# Exploring replacements in a minibinder against a Paenibacillus DUF309 protein

A phenylalanine, large and oily, sits among acidic neighbors on a helix of our target, a DUF309 domain-containing protein from Paenibacillus.

Target sequence: MGTDHAYDERFVHFVVLFNVDEDYFECHEVMEELWLEEGRNVLYQGLLQAAVGLHHFRNDNFSGAVKLFTQAENKLVHYPDELMGLDLKQLRADIGQSLAPLRAWQERGAASSGEAPPAFAPFRLVVLDVRLRELAKALAEIPFEIRLHGED

Starting minibinder, 65 residues: SEFADFVMFEVKRANLSKDTLRRLTRIVKRLHEESGDPDLYELYKRLVFYFFDVFDVDDLYEDLQ

This is the structural model for those sequences.
Amino acid sequence: MGTDHAYDERFVHFVVLFNVDEDYFECHEVMEELWLEEGRNVLYQGLLQAAVGLHHFRNDNFSGAVKLFTQAENKLVHYPDELMGLDLKQLRADIGQSLAPLRAWQERGAASSGEAPPAFAPFRLVVLDVRLRELAKALAEIPFEIRLHGED
Amino acid sequence: SEFADFVMFEVKRANLSKDTLRRLTRIVKRLHEESGDPDLYELYKRLVFYFFDVFDVDDLYEDLQ
Repeated sequence: MGTDHAYDERFVHFVVLFNVDEDYFECHEVMEELWLEEGRNVLYQGLLQAAVGLHHFRNDNFSGAVKLFTQAENKLVHYPDELMGLDLKQLRADIGQSLAPLRAWQERGAASSGEAPPAFAPFRLVVLDVRLRELAKALAEIPFEIRLHGED
Repeated sequence: SEFADFVMFEVKRANLSKDTLRRLTRIVKRLHEESGDPDLYELYKRLVFYFFDVFDVDDLYEDLQ
């Protein structure tokens, strides 16, 4: 261990929900409380918007995906490449890789012309901090239902 | 499906609180996981979409002017 770092358990759970469960509804639920308690923290807002963007993309709400990915990108650009144990540079790149083809498809009016939309391709949060990775791994081994009960 | 349509009609008419809709959404997810019923998965997706819409999830996270 290089540096001991205290992570809020809701932030760790968000990482697991995003990376392992791919449950973006629960991502929103667990982080909304933390976001509000932290004074509507803009970093957390950007992370939530990335998750909600993936939710919309997976459910074929392409305009919603473009909206939320754009907002996430706009917030995350202001932060260091590495923050909160995460590779934010990679996250911004992954958002852009999803957003660019969606935006181009939408701007061409491709839905009206019958052109197939880009295929859903989820991305994951790259965890750089060993402590966060270990916490997330341990949490991921707890059954999903038990994790949710602890939050209520 | 006709099932999901009916349930969503009743859910929207009931004007459920955020907490009640959250609990319902989680119950439907669990029932789908237990049964594999595709109608329940459709319902789950529609409940999540409705939850995000009714409680302004997209707008809650927008930048302030």

Everything said here about structures and binding comes from computational prediction rather than measurement. Each mutant carries several replacements in the binder and is compared with the parent sequence, the best design so far.

## T25I, K29A, F52S and Y61H

This mutant ranks lower than the parent sequence. It alters binder helix 2 (T25, K29), helix 3 (F52) and the C-terminal loop (Y61). Neither it nor the starting design can be placed reliably on the target, so we have no trustworthy contacts to compare.

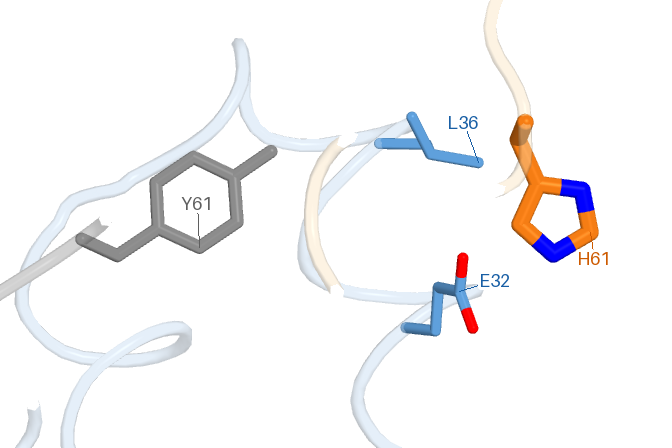
Y61H near target E32 and L36, with the old side chain gray, the new one orange and target residues blue. These views use one predicted model apiece and draw its polar contacts as dashes; only those that persist from model to model count as bonds in the text.

## E33D and Y61E

The pair is predicted to be tolerated, with no real gain. An acid in helix 2 shortens and a loop aromatic becomes acidic, but the binding mode stays uncertain. The parent sequence is kept.

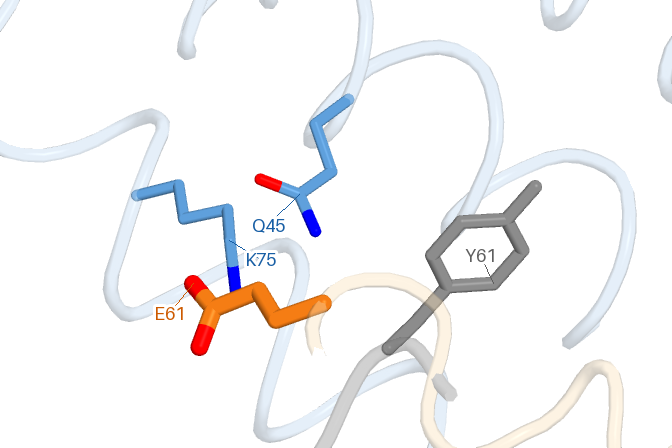
Y61E with target Q45 and K75.

## E62Q and D63K

Predicted affinity is lower with these replacements. They remove two negative charges from the binder's loop and add a positive one, yet no dependable interface forms.

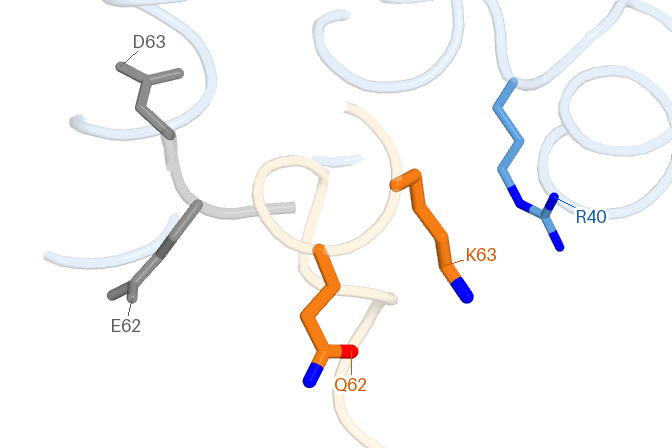
E62Q and D63K with target R40.

## K18Q, Y44E, F51L and E62A

The result is a poorer predicted binder. Helix 2 loses a positive charge, helix 3 two aromatic rings and the loop an acid. With the docking unresolved, the cause is unclear.

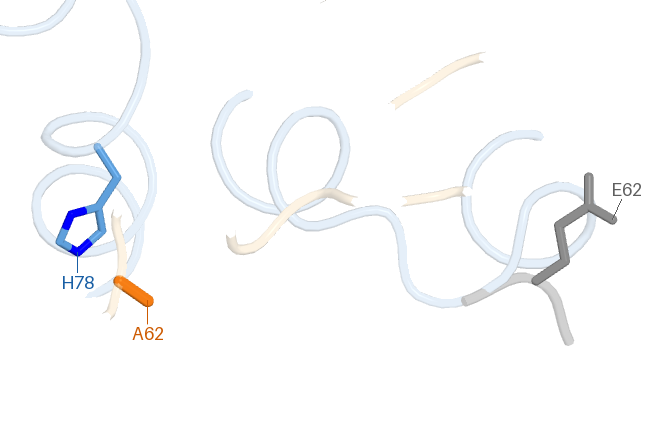
E62A with target H78.

## N15G and D58E

These loop replacements are predicted to be damaging. Glycine generally loosens a backbone and glutamate reaches farther than aspartate, but no reliable contacts tie either to the result.

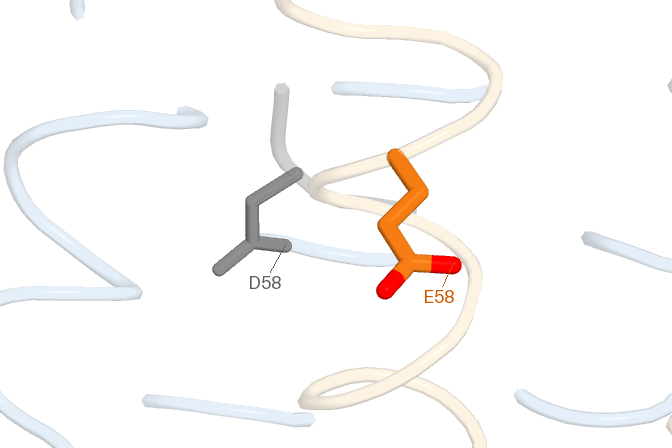
D58E, with no target residue close enough to draw.

## F51Y, F52L, D58T and L60V

This combination ranks lower. In helix 3, one ring gains a hydroxyl and its neighbor becomes aliphatic, while the loop takes two beta-branched residues. The binder still has no settled position.

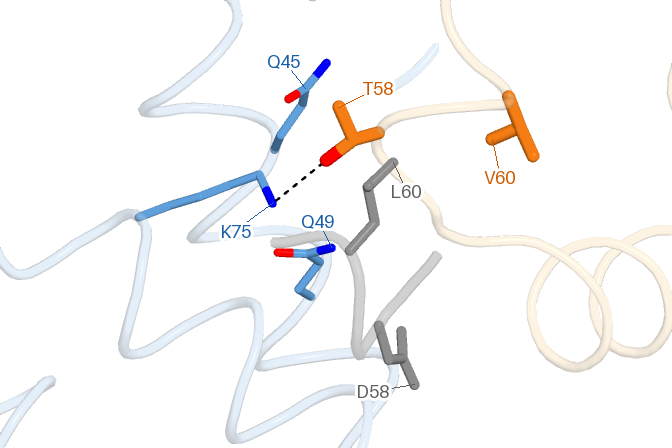
D58T and L60V with target Q45, Q49 and K75.

## E33A, Y44L, Y61F and E62M

Predicted affinity is essentially unchanged, and the parent sequence stays. All four replacements make the binder more hydrophobic without producing a well-defined complex.

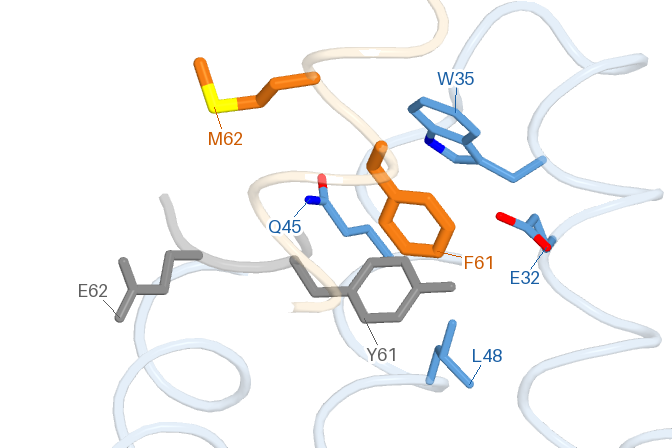
Y61F and E62M with target E32, W35, Q45 and L48.

## E33D, F52L, V57A and Y61A

Together these are predicted to destabilize the complex. Each side chain shrinks, though the model is too uncertain to show whether packing is lost.

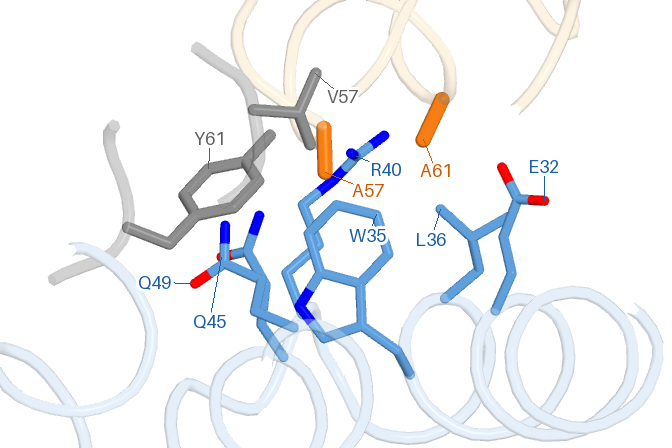
Y61A and V57A with target residues including E32, W35 and Q45.

## Y61R and E62H

This mutant is a poorer predicted binder. Its loop becomes more positive, but there are no credible contacts to explain the decline.

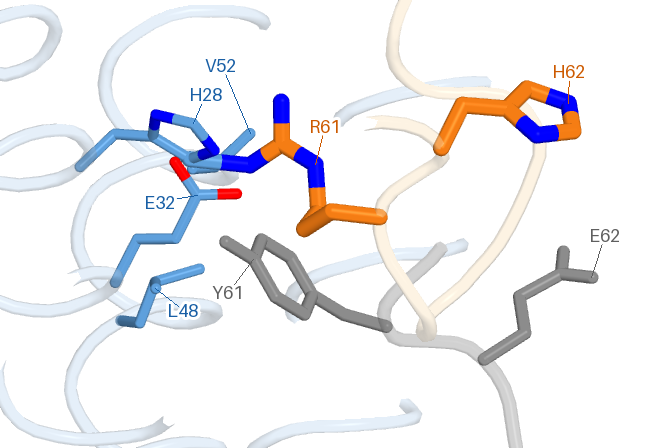
Y61R and E62H with target H28, E32, L48 and V52.

## F51E, F52E, D58E and L60A

Predicted affinity is lower for this set. Two aromatics in helix 3 turn acidic, while the loop lengthens an acid and trims a leucine. Where the binder sits remains unclear.

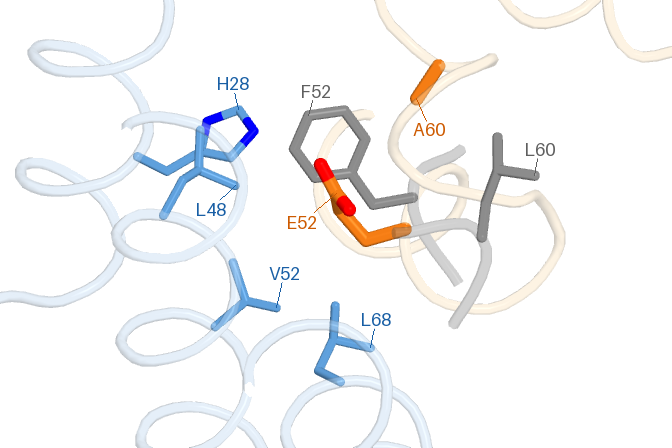
F52E and L60A with target H28, L48, V52 and L68.

## R26N and L60K

The pair ranks lower, leaving the starting design as the parent sequence. A positive charge leaves helix 2 and another appears in the loop, again without a convincing placement.

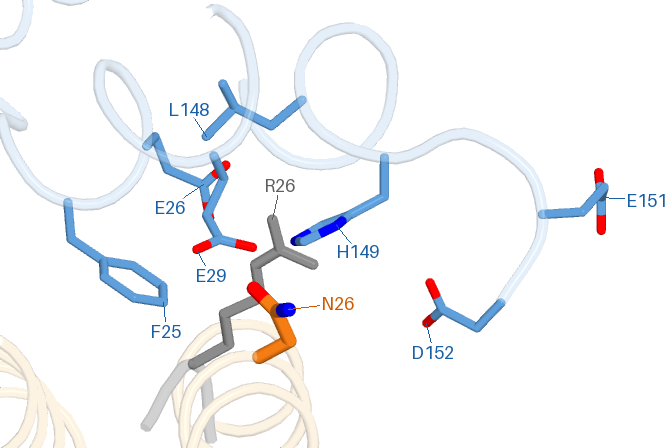
R26N with target residues including F25, E26, E29 and E151.

## T25I, F49D, F52L and D56V

These replacements are predicted to stabilize the complex greatly, and all four enter the parent sequence. A defined interface now appears. Binder I25 in helix 2 rests against target F25, the phenylalanine among the acids. In helix 3, binder L52 nestles among target F25, H28, V52 and H55, while binder D49 hydrogen-bonds to target H55. In the loop, binder V56 meets target H28 and V52.

Aliphatic side chains plausibly suit this patch of rings and valine because they can be covered without burying a charge. No single replacement can take the credit, however, and both T25I and F52L also occur in earlier mutants that rank lower.

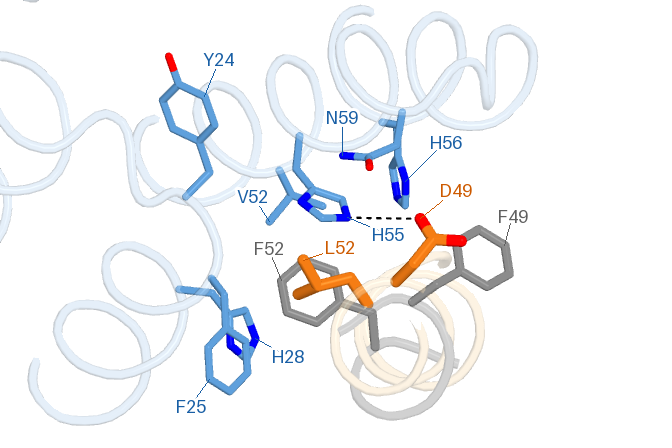
F52L and F49D with target residues including F25, H28, V52 and H55.

## R26E, K29E, V57A and E62W

This set is predicted to be severely damaging. In the parent sequence, binder R26 forms salt bridges with target E26 and E29, and binder K29 grazes target F144. Binder V57 leans on target K67 and makes a backbone hydrogen bond to target Q71, while binder E62 lies against target W35.

The mutant has no reliable binding mode. Repulsion between the new glutamates and the target's acids is a reasonable suspect, though the loop changes may contribute.

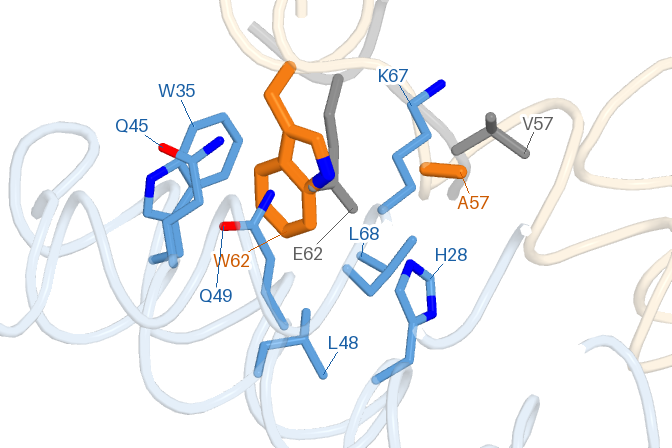
E62W and V57A with target residues including H28, W35 and K67.

## E33R and Y44K

Predicted affinity is higher, and both replacements are carried forward. Binder E33 in helix 2 sits close to the like charge of target E145, whereas R33 forms a salt bridge with it and packs against both it and target F144. Binder Y44 in helix 3 only brushes target D23 and F25, and K44 has no steady partner. Turning repulsion into attraction is the likeliest explanation, although E33R is not tested alone.

Other contacts adjust. Binder K29 gains a salt bridge to target E26, and binder V57 now touches target H28. Binder D49 loses its hydrogen bond to target H55, and binder E62 leaves target W35.

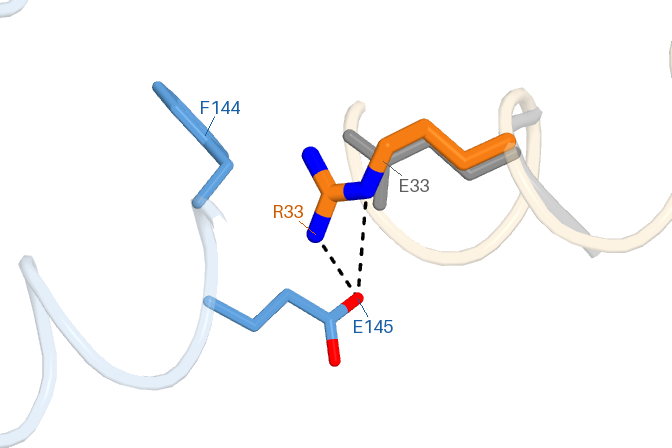
E33R with target F144 and E145.

## R26D, K29Y, F51R and V57N

The mutant ranks far lower and can no longer be placed with confidence. All four positions are engaged in the parent sequence. Binder R26 pairs with target E26 and E151, binder K29 pairs with target D23 and E26, and binder F51 lies against target F25 and E29. Binder V57 tucks among target H28, E32, W35, Q45 and L48, with backbone hydrogen bonds to target H28 and Q49. Charge pairing and nonpolar packing probably suffer together.

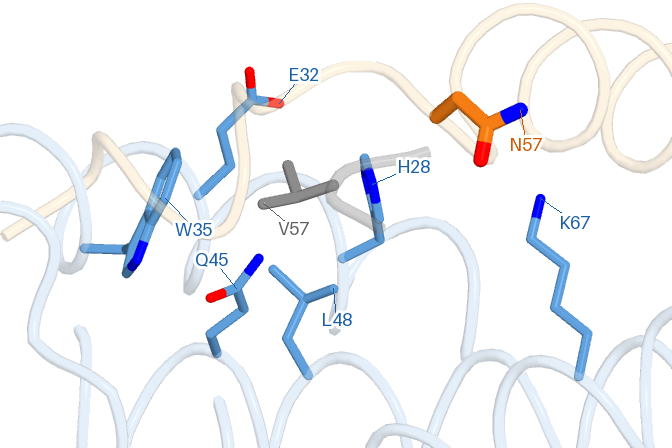
V57N, overlaid on the parent's pose, with target residues including H28, W35 and L48.

## K18G and V57T

These two are predicted to destabilize the complex markedly. Binder K18 in helix 2 forms a salt bridge with target E32, while G18 makes no lasting contact. Binder T57 leaves the valine's pocket and rests on target K67. Binder F51, V56 and D58 also lose contacts, and new salt bridges from binder R22 and R26 evidently do not compensate.

Threonine resembles valine in shape but swaps a methyl for a hydroxyl, which may suit the pocket poorly. Glycine could also weaken the helix.

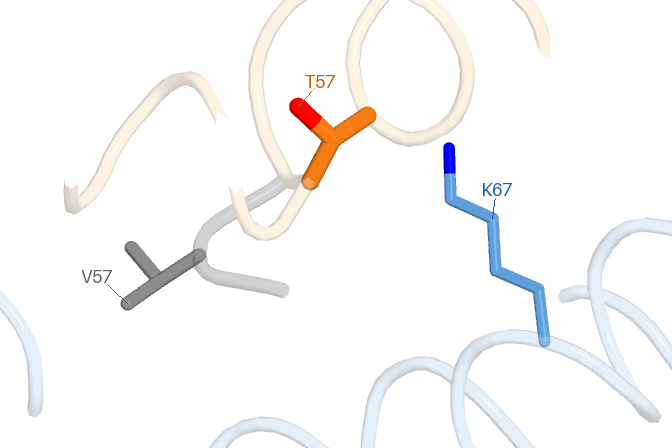
V57T with target K67.

## D49F and L52S

Predicted affinity is much lower, and the docking becomes uncertain. In the parent sequence, binder D49 now hydrogen-bonds to target H56, and binder L52 fits against target H28, V52 and H55. A phenylalanine side chain cannot make that bond, and serine is probably too small and polar to stand in for leucine. Either loss could be responsible.

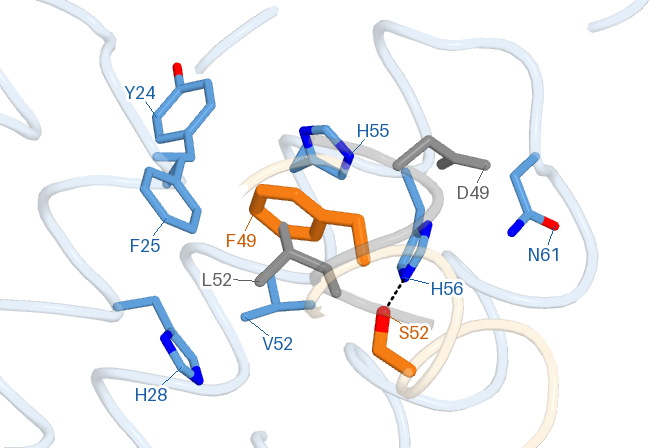
D49F and L52S with target residues including H28, V52, H55 and H56.

## R26K and L52M

This mutant is a far poorer predicted binder, despite its conservative chemistry. Where binder R26 forms salt bridges with target E26 and E151, K26 only skims those acids and target E29. Binder M52 keeps target V52 and H55 but trades target H28 for F25.

The whole binder shifts: its V57 lets go of target H28 and its V56 of target L68, although its R22 and D49 gain contacts. Arginine's broad guanidinium group and leucine's branched shape may matter beyond charge and hydrophobicity.

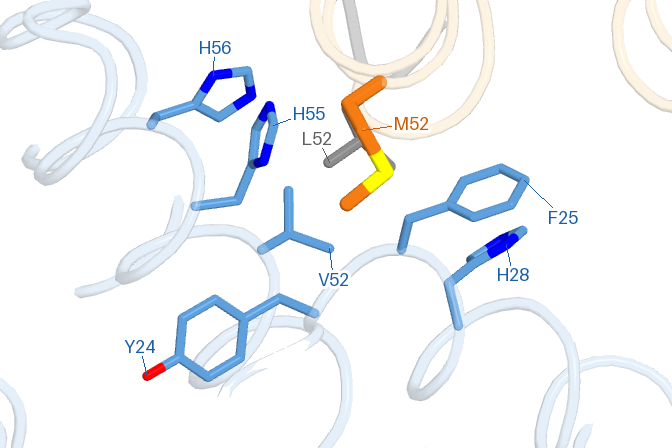
L52M with target residues including F25, H28, V52 and H55.

## R26K and V48W

The pair is predicted to be highly damaging, leaving no dependable pose. In the parent sequence, binder V48 in helix 3 sits against target F25 and H55, where tryptophan may be too bulky. Binder R26, the partner of target E26 and E151, is again replaced. Both R26K mutants rank far lower, which casts suspicion on lysine without isolating it.

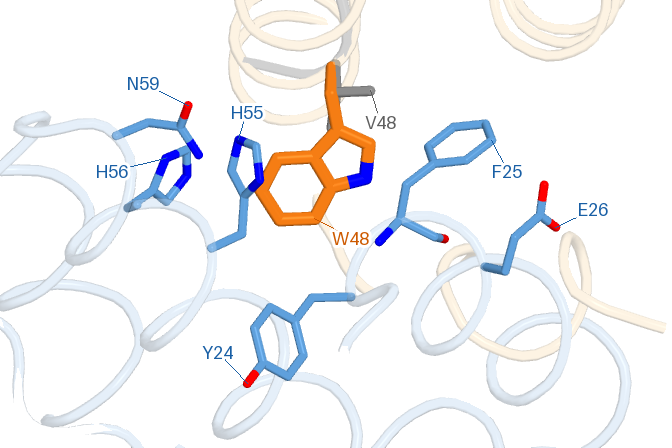
V48W, overlaid on the parent's pose, with target residues including F25 and H55.

## The final design

The best design carries T25I, E33R, Y44K, F49D, F52L and D56V. It ranks far higher than the start and has a confidently predicted interface.

Final sequence: SEFADFVMFEVKRANLSKDTLRRLIRIVKRLHRESGDPDLYELKKRLVDYFLDVFVVDDLYEDLQ

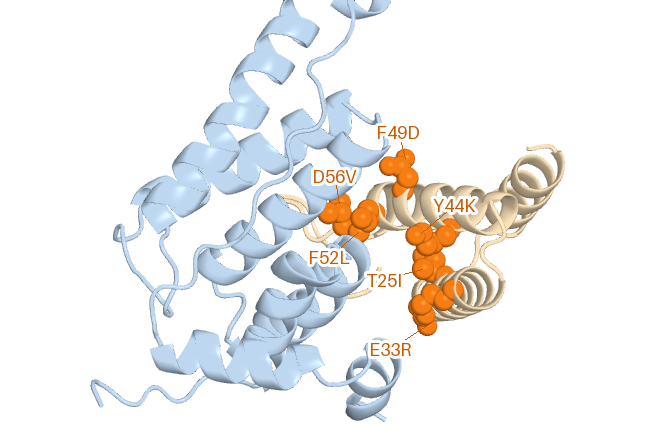
The final complex, with the target pale blue, the binder pale orange and side chains that differ from the start as orange spheres.

## What this target wants from a binder

The predictions favor a nonpolar center, with binder I25, V48, F51, L52 and V56 covering target F25, H28, V52, H55 and L68. At its edge, binder D49 offers target H56 a hydrogen bond.

They also favor a positive face on helix 2. Binder K18 pairs with target E32, R22 with target E29, R26 with target E26 and E151, K29 with target D23 and E26, and R33 with target E145.

In the modelled loop, binder V57 fills the pocket by target W35 and L48, binder D58 and D59 pair with target K67 and K75 respectively, and binder Y61 lies against target W35.

Because the replacements come in groups, warnings about single positions remain inferences. The predictions argue against acids facing the target's acidic patch, glycine at binder position 18, polar side chains at 51, 52 or 57, and extra bulk at 48. Even lookalikes for binder R26 and L52 deserve caution.